Mutations in a minibinder against a hemerythrin-like protein

The target is the hemerythrin-like metal-binding protein of Desulfocurvibacter africanus.

Target sequence: MGKITWCSDFCVGVAEIDAQHERLVSMVNELFRAYMLGREKDVLSDIITGLSDYTAYHFSTEERLMDEHAYPATAEHRLEHREFIDRSIDFLLAYTSSNQEQNLAPVVLDYLEDWLLKHIRGTDVELGEFLRDKGVQ

Starting binder sequence: SRERNRRRERRLREALEAAKRGAPPEELARFLAEAAEIYLDGKRSGELDGPGSGAMQRAFRKAAVRIIRLVSDPRRFEELKALVREILRAM

Predicted structure:
């Protein structure tokens, strides 16, 4: 059971990026499964930390490819990555609160699903088209 | 490398011990910033490239959360969170 069902519609046509996108989706689904089982408080910090780390690695991959090929929309694309990173830091720091009356997991899951789908299916498709035109497989 | 990892771990332990002593947020943030700089130095040298290289970053983030949660004074707690936010943004 997962919040996001991975399918070929998410692929942008660059193998390294597509594999990393699939991994990111699986990590969101891990958090969703923990939430559905009522275990999110036990694992939330670990999952947010791991997702943030893998997302930073993934953004580094895209940014390297953008720099290597002189992608014209690099600055705009980096701004989307910065926005996600800033929000993920906010979630991590919100977790430090001793007040657990508000459950962060639904808020995090909604944000991750919305952001990832918009980024993967929009901004990254544009990058994928550019990279394929440059011969990147 | 192992030496870089040991130095980072030492700085994180120092921050944790300082937090247990009730050190002010500026001192705690200094230790955390030094640990983050050790990570950034390894990244600039290319030593920490590739998948799975994030174990050190994960350990840093876990330690930071743990240290923030040890600060019982609400003003110091919020001040430390703000300082750590800037460190994380730089990483």
């Amino acid at each position: 059971m997962g919040k996001i069902t991975w399918c070929s519609d998410f692929c942008v046509g660059v193998a390294e990026i597509d594999a990393q996108h699939e991994r990111l989706v699986s990590m969101v689904n891990e958090l969703f499964r923990a939430y559905m089982l009522g275990r999110e408080k036990d694992v939330l910090s670990d999952i947010i930390t791991g997702l943030s780390d893998y997302t930073a690695y993934h953004f580094s991959t895209e940014e390297r490819l953008m720099d290597e090929h002189a992608y014209p929309a690099t600055a705009e694309h980096r701004l989307e990555h910065r926005e996600f990173i800033d929000r993920s830091i906010d979630f991590l720091l919100a977790y430090t609160s001793s007040n657990q009356e508000q459950n962060l997991a639904p808020v995090v899951l909604d944000y991750l699903e919305d952001w990832l789908l918009k980024h993967i299916r929009g901004t990254d498709v544009e990058l994928g088209e550019f990279l394929r035109d440059k011969g990147v497989q | 490398s192992r030496e870089r990892n040991r130095r980072r771990e030492r700085r994180l332990r120092e921050a944790l011990e300082a937090a247990k002593r009730g050190a002010p947020p500026e001192e705690l943030a200094r230790f955390l910033a030094e640990a983050a700089e050790i990570y950034l130095d390894g990244k600039r040298s290319g030593e920490l490239d590739g998948p799975g290289s994030g174990a050190m970053q994960r350990a840093f983030r876990k330690a930071a959360v743990r240290i923030i949660r040890l600060v019982s004074d609400p003003r110091r707690f919020e001040e430390l969170k703000a300082l750590v936010r800037e460190i994380l943004r730089a990483m």

All structures and binding effects described here are computed, and none has been measured.

The first variant of the binder is Q57M/R61M/R69E/R85Q. In the starting design, the initial reference, Gln57 grazes target Asp53, Arg61 contacts Thr49 and Leu92, Arg69 contacts Thr96, and Arg85 pairs with Asp90 and lies against Leu93. With these mutations, the binder is predicted to hold the target far less firmly. No reliable pose emerges, possibly because three arginines are removed opposite a surface rich in aspartates.

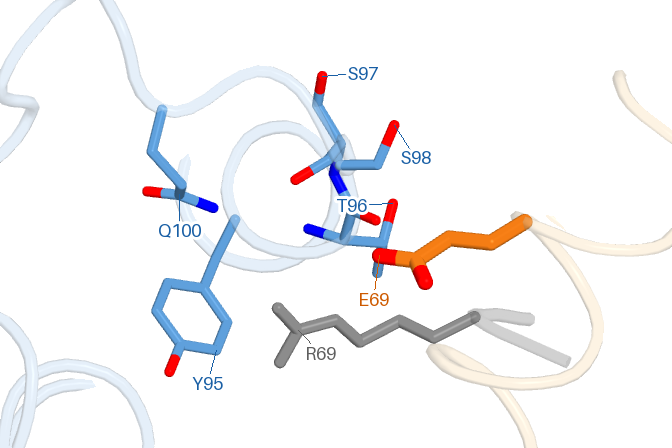
R69E is overlaid on the reference pose near target Tyr95, Thr96 and Ser97, with the old side chain gray, the new one orange and target residues blue. Only one of the repeated predictions is pictured each time, with dashes for its possible hydrogen bonds; the text goes by what most predictions agree on, which may be fewer bonds.

G50W/G54K/R69E changes two glycines that skim target Tyr57 and Asp53, respectively, and the arginine on Thr96. In the computational screen, it weakens binding sharply. The binder cannot be placed with confidence. The charge reversal at 69 is a suspect in both variants so far, but is not isolated.

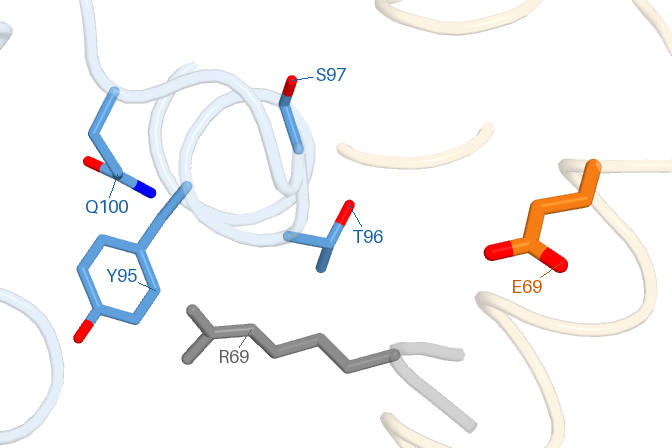
R69E is overlaid on the reference pose beside target Tyr95, Thr96 and Gln100.

G50L/G54I/R66A/F77R alters the same glycines, Arg66, which has no steady partner, and Phe77, which rests on target Thr96 and Ser97. The predicted result is a large gain in binding, and this variant becomes the reference. Leu50 packs against target Tyr57 and Ser60, and Ile54 against Asp53 and Tyr57. Ala66 stays clear of the target, and Arg77 only brushes Ser97. Binder Lys81 gains a hydrogen bond to the Leu93 backbone, while Lys62 loses its salt bridge to Asp46. Aliphatic side chains covering the Tyr57 ring plausibly explain the gain, although the four mutations are not separated.

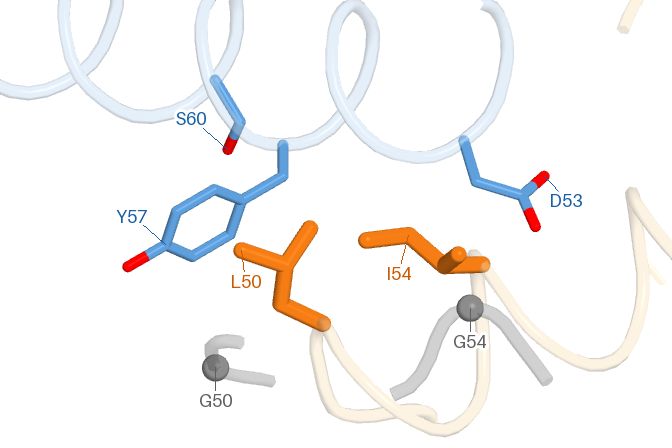
G54I and G50L are shown with target Asp53, Tyr57 and Ser60.

L50P/R58H/I68L replaces the leucine on target Tyr57 and Ser60, an arginine that contacts Thr49 and pairs with Asp53, and the isoleucine on Thr96. For modelled binding, the combination is strongly detrimental. Pro50 keeps only Tyr57, His58 hydrogen-bonds to Asp53 without a salt bridge, and Leu68 retains Thr96. The lost charge pair and proline's disruption of helices are likely costs.

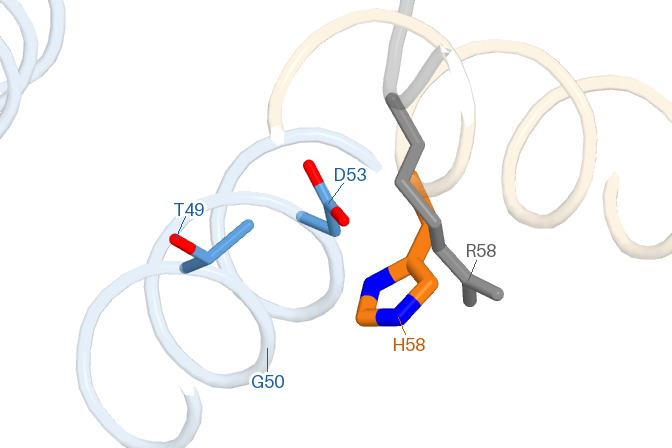
R58H is shown with target Thr49, Gly50 and Asp53.

E78Y/V84F/L88S/R89N lies in the binder's fourth helix. Glu78 hydrogen-bonds to target Ser97, Val84 grazes Leu93, Leu88 packs against Ile89, and Arg89 engages Arg82 and pairs with Asp86. This variant will presumably bind far more weakly than the reference. Its pose is uncertain, perhaps because small polar residues replace both a hydrophobic contact and a salt bridge.

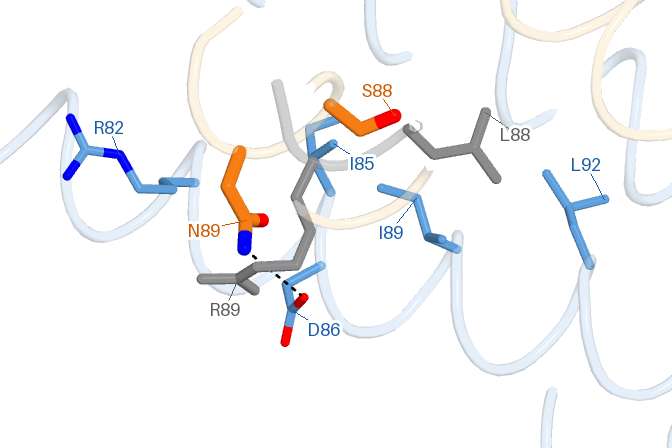
R89N and L88S are shown with target Arg82, Asp86 and Ile89.

Q57H/A59H/A90S changes three residues with no steady target contact. It is likely a better binder than the reference and replaces it. The new residues also lack steady contacts, but binder Ile54 now reaches target Ala56, and Arg69 packs against Tyr95. Any effect is probably indirect, and the contacts do not reveal which mutation is responsible.

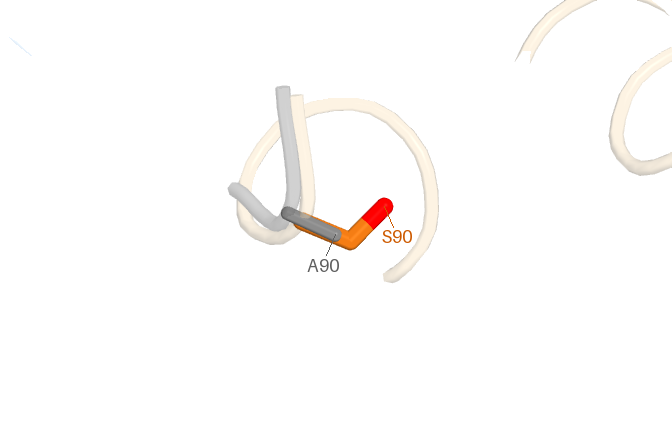
A90S is shown with no target residue close enough to draw.

I54F/K62R/R77G replaces the isoleucine on target Asp53, Ala56 and Tyr57, along with two residues lacking steady partners. With these mutations, the modelled binder holds the target much less firmly. The pose shifts: Phe54 lies against target Ala56, Phe59, Ser60 and Glu63, and binder Arg62 pairs with Asp53. Binder Leu50, Arg58 and Arg69 lose packing, suggesting that the ring is too bulky for the original fit.

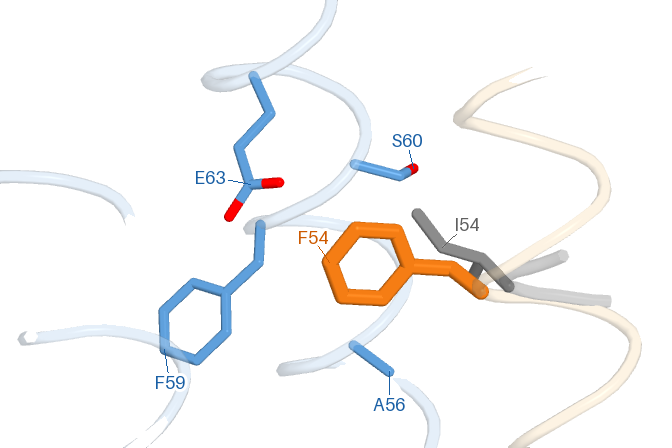
I54F is shown with target Ala56, Phe59, Ser60 and Glu63, with the old binder overlaid on the new pose.

L50N/I54Y/R85Y changes both aliphatic residues on target Tyr57 and the arginine on Asp90 and Leu93. The screen predicts greatly weakened binding. No dependable pose is found. A polar residue at 50 and a ring at 54 probably suit this patch poorly, and tyrosine cannot replace the charge at 85.

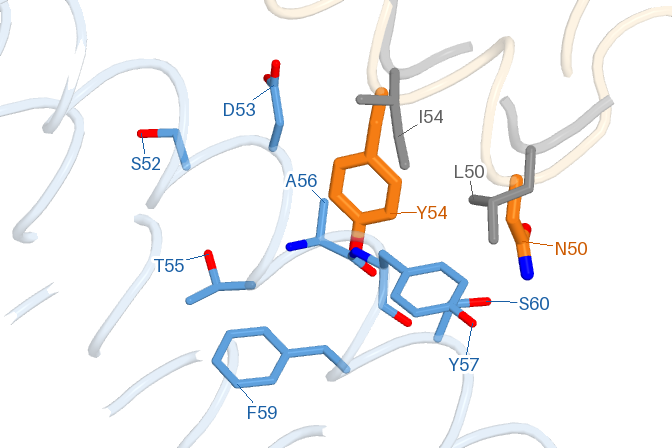
I54Y and L50N are overlaid on the reference pose near target Asp53, Ala56, Tyr57 and Ser60.

In R61I/R69Q/L88G, the original Arg61 pairs with target Asp53 and contacts Leu92, Arg69 hydrogen-bonds to the Tyr95 backbone and lies along Tyr95 and Thr96, and Leu88 covers Ile89. The computed result is a large loss of binding relative to the reference. The placement is unreliable, conceivably because anchors are removed from both contacting helices.

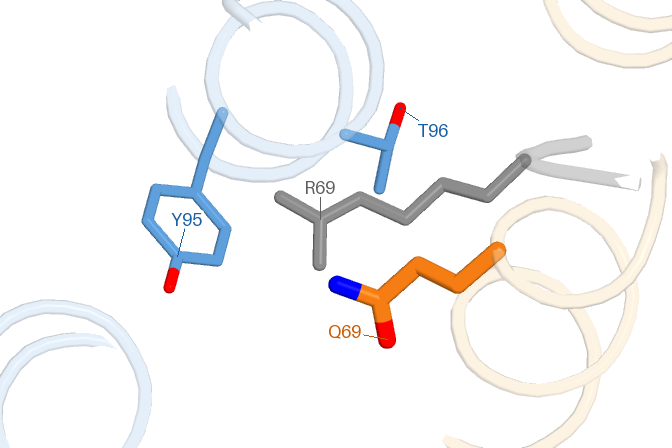
R69Q is shown with target Tyr95 and Thr96.

L50V/R61Q/R77K/K81G changes Leu50 on target Tyr57 and Ser60, Arg61 on Asp53 and Leu92, the unengaged Arg77, and Lys81, which packs against Leu93 and hydrogen-bonds to its backbone and to Ser97. For predicted binding, the set is highly detrimental. Val50 loses Ser60, and Gln61 contacts Thr49, Leu92 and Ser52 without pairing with Asp53. Lys77 and Gly81 make only marginal contact. Shorter side chains apparently give up more than is recovered.

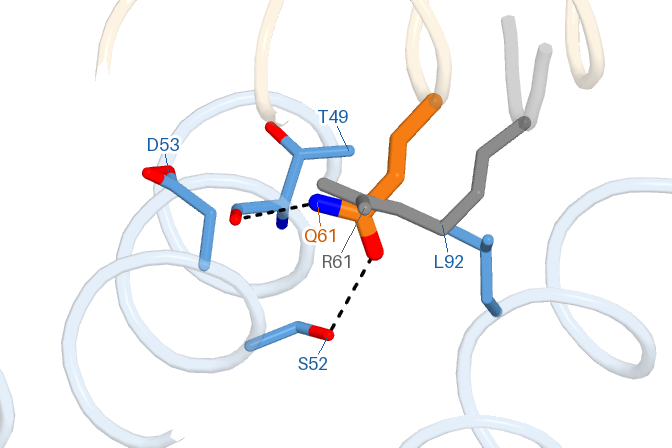
R61Q is shown with target Thr49, Ser52, Asp53 and Leu92.

V65L/I68T/E78L alters Val65 on target Leu92 and Thr96, Ile68 on Thr96, and Glu78, now without a steady partner. It is expected to bind much more weakly than the reference. Leu65 adds Leu93, but Thr68 scarcely reaches Thr96 and Leu78 stays unengaged. Binder Arg61 loses Leu92 and Arg69 loses Tyr95, so the larger leucine may displace its neighbours while threonine provides less hydrophobic cover.

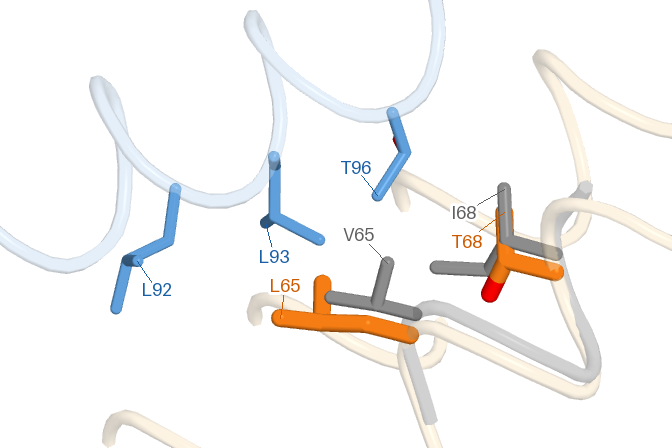
V65L and I68T are shown with target Leu92, Leu93 and Thr96.

K62E/R69K/K81A/R85Q changes the unengaged Lys62, Arg69 on target Tyr95 and Thr96, Lys81 on Leu93 and Ser97, and Arg85 on Asp90 and Leu93. It is likely a far poorer binder than the reference. The model settles on no trustworthy pose, which may reflect reduced positive charge and the removal of two long side chains from target Leu93.

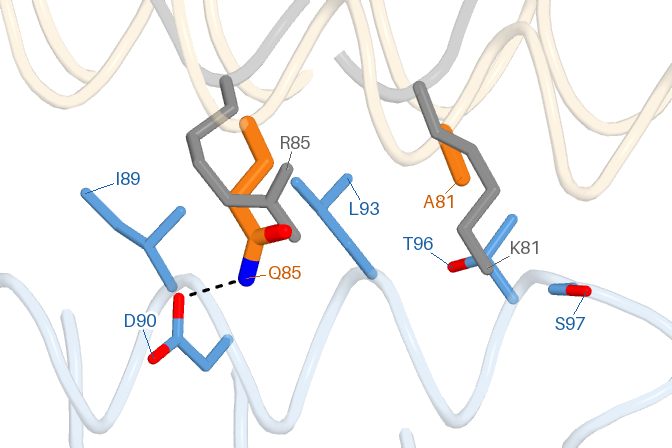
R85Q and K81A are shown with target Asp90, Leu93 and Ser97.

K62E/R69K/K81E/L88V changes the same three residues at 62, 69 and 81, together with the leucine on target Ile89. With these mutations, the binder is predicted to hold the target far less firmly. The pose is again unresolved, although Arg85 is retained. The two new glutamates may be repelled by the target's aspartates.

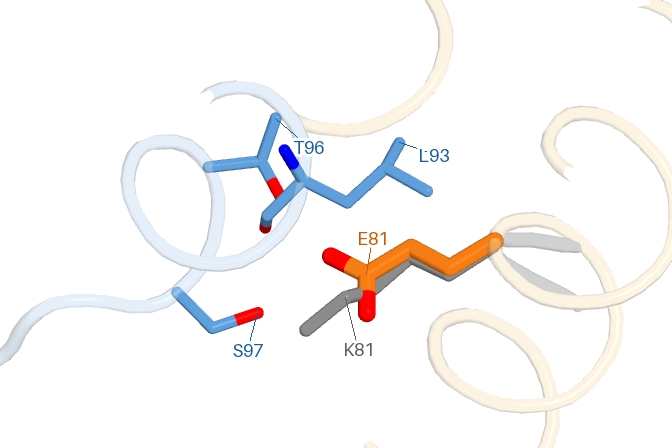
K81E is overlaid on the reference pose near target Leu93, Thr96 and Ser97.

L50G/R61E/R85E replaces the leucine on target Tyr57 and Ser60 and the arginines paired with Asp53 and Asp90. In the screen, predicted binding weakens severely. No convincing complex forms, probably because two attractions become repulsions and glycine leaves Tyr57 less covered.

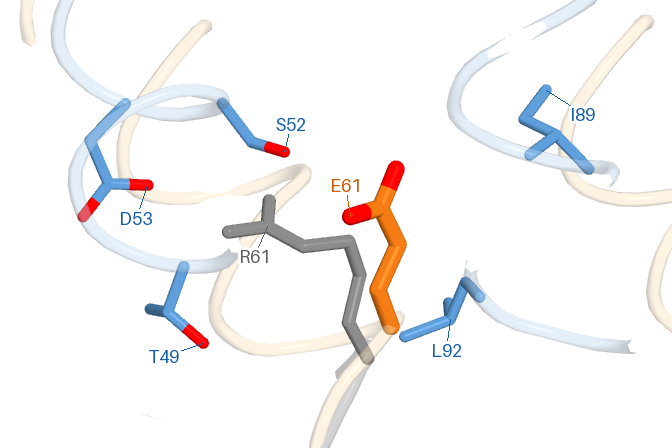
R61E is overlaid on the reference pose near target Thr49, Asp53 and Leu92.

L50A/R61H/R89K changes Leu50 on target Tyr57 and Ser60, Arg61 on Asp53 and Leu92, and Arg89 on Arg82 and Asp86. The modelled result is a large loss of binding. Ala50 keeps only Tyr57, and His61 contacts Thr49 and Leu92 but offers Asp53 just a hydrogen bond. Lys89 only skims the target, suggesting that charge without arginine's reach is insufficient there.

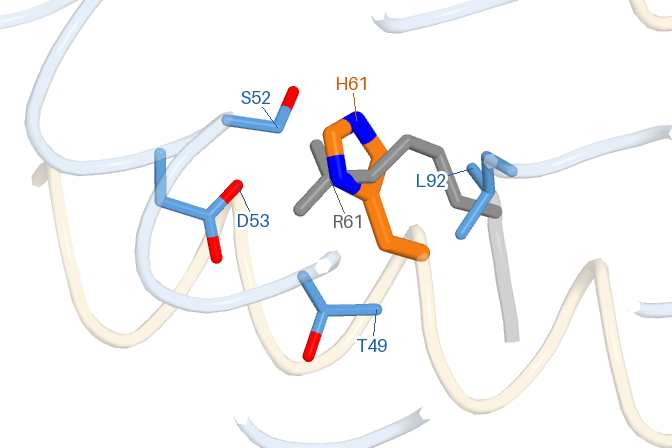
R61H is shown with target Thr49, Ser52, Asp53 and Leu92.

L50M/E78R/K81R/R89Y alters Leu50 on target Tyr57 and Ser60, the unengaged Glu78, Lys81 on Leu93 and Ser97, and Arg89 on Arg82 and Asp86. For computed binding, it is very detrimental. The binder shifts, with Met50 on target Tyr54 and Tyr57, Arg81 paired with Asp90, and Tyr89 against Arg82. These contacts apparently cannot offset the lost Asp86 salt bridge and the lost packing of binder Ile54 on Asp53 and Ala56.

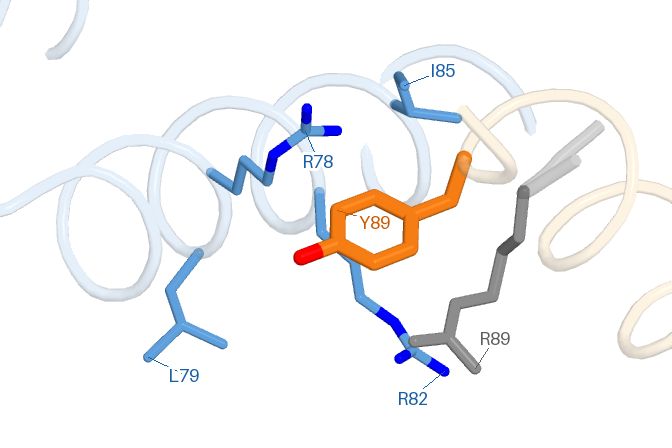
R89Y is shown with target Arg78, Leu79, Arg82 and Ile85, with the old binder overlaid on the new pose.

I54Y/R61Y/I68T replaces Ile54 on target Asp53, Ala56 and Tyr57, Arg61 on Asp53 and Leu92, and Ile68 on Thr96. This variant will presumably bind far more weakly than the reference. Its position is undetermined. Two rings may crowd the area around Asp53, which also loses a charged partner.

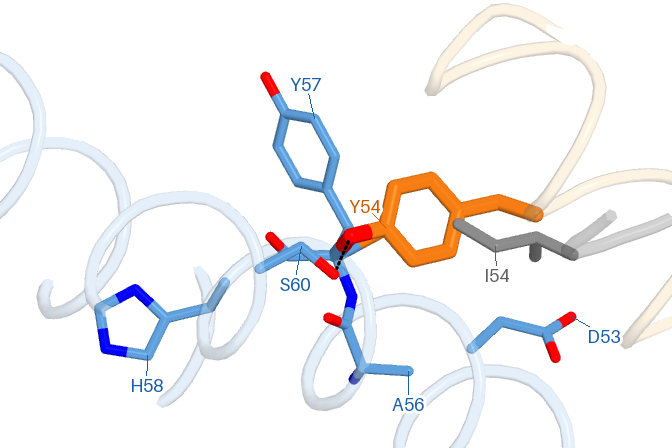
I54Y is overlaid on the reference pose near target Asp53, Ala56 and Tyr57.

The best design overall carries G50L/G54I/Q57H/A59H/R66A/F77R/A90S. It has a confidently modelled interface and is predicted to bind far better than the starting design.

Final binder sequence: SRERNRRRERRLREALEAAKRGAPPEELARFLAEAAEIYLDGKRSGELDLPGSIAMHRHFRKAAVAIIRLVSDPRRREELKALVREILRSM

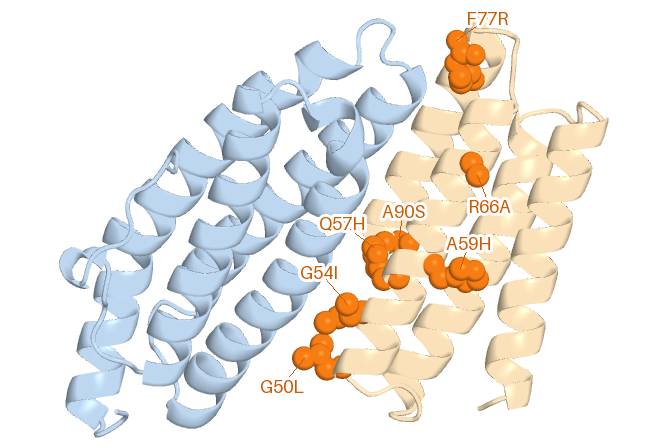
The whole final complex is shown with the target pale blue, the binder pale orange and side chains that differ from the start as orange spheres.

The predictions favor a binder whose third and fourth helices combine aliphatic packing with long basic side chains. Leu50 and Ile54 cover target Tyr57, Val65 and Ile68 cover Thr96, with Val65 also on Leu92, and Leu88 meets Ile89. Binder Arg58 and Arg61 pair with target Asp53, Arg85 with Asp90, and Arg89 with Asp86. Binder Arg69 and Lys81 supply both packing and backbone hydrogen bonds at target Tyr95 and Leu93, respectively.

The predictions disfavor aromatic rings at binder position 54, smaller or polar residues at 50, 68 and 88, and loss or reversal of charge at the contacting basic positions. Even exchanges between lysine and arginine at 69, 81 and 89 occur only in variants with much weaker predicted binding. Because every variant combines several mutations, these preferences remain inferences at each individual position.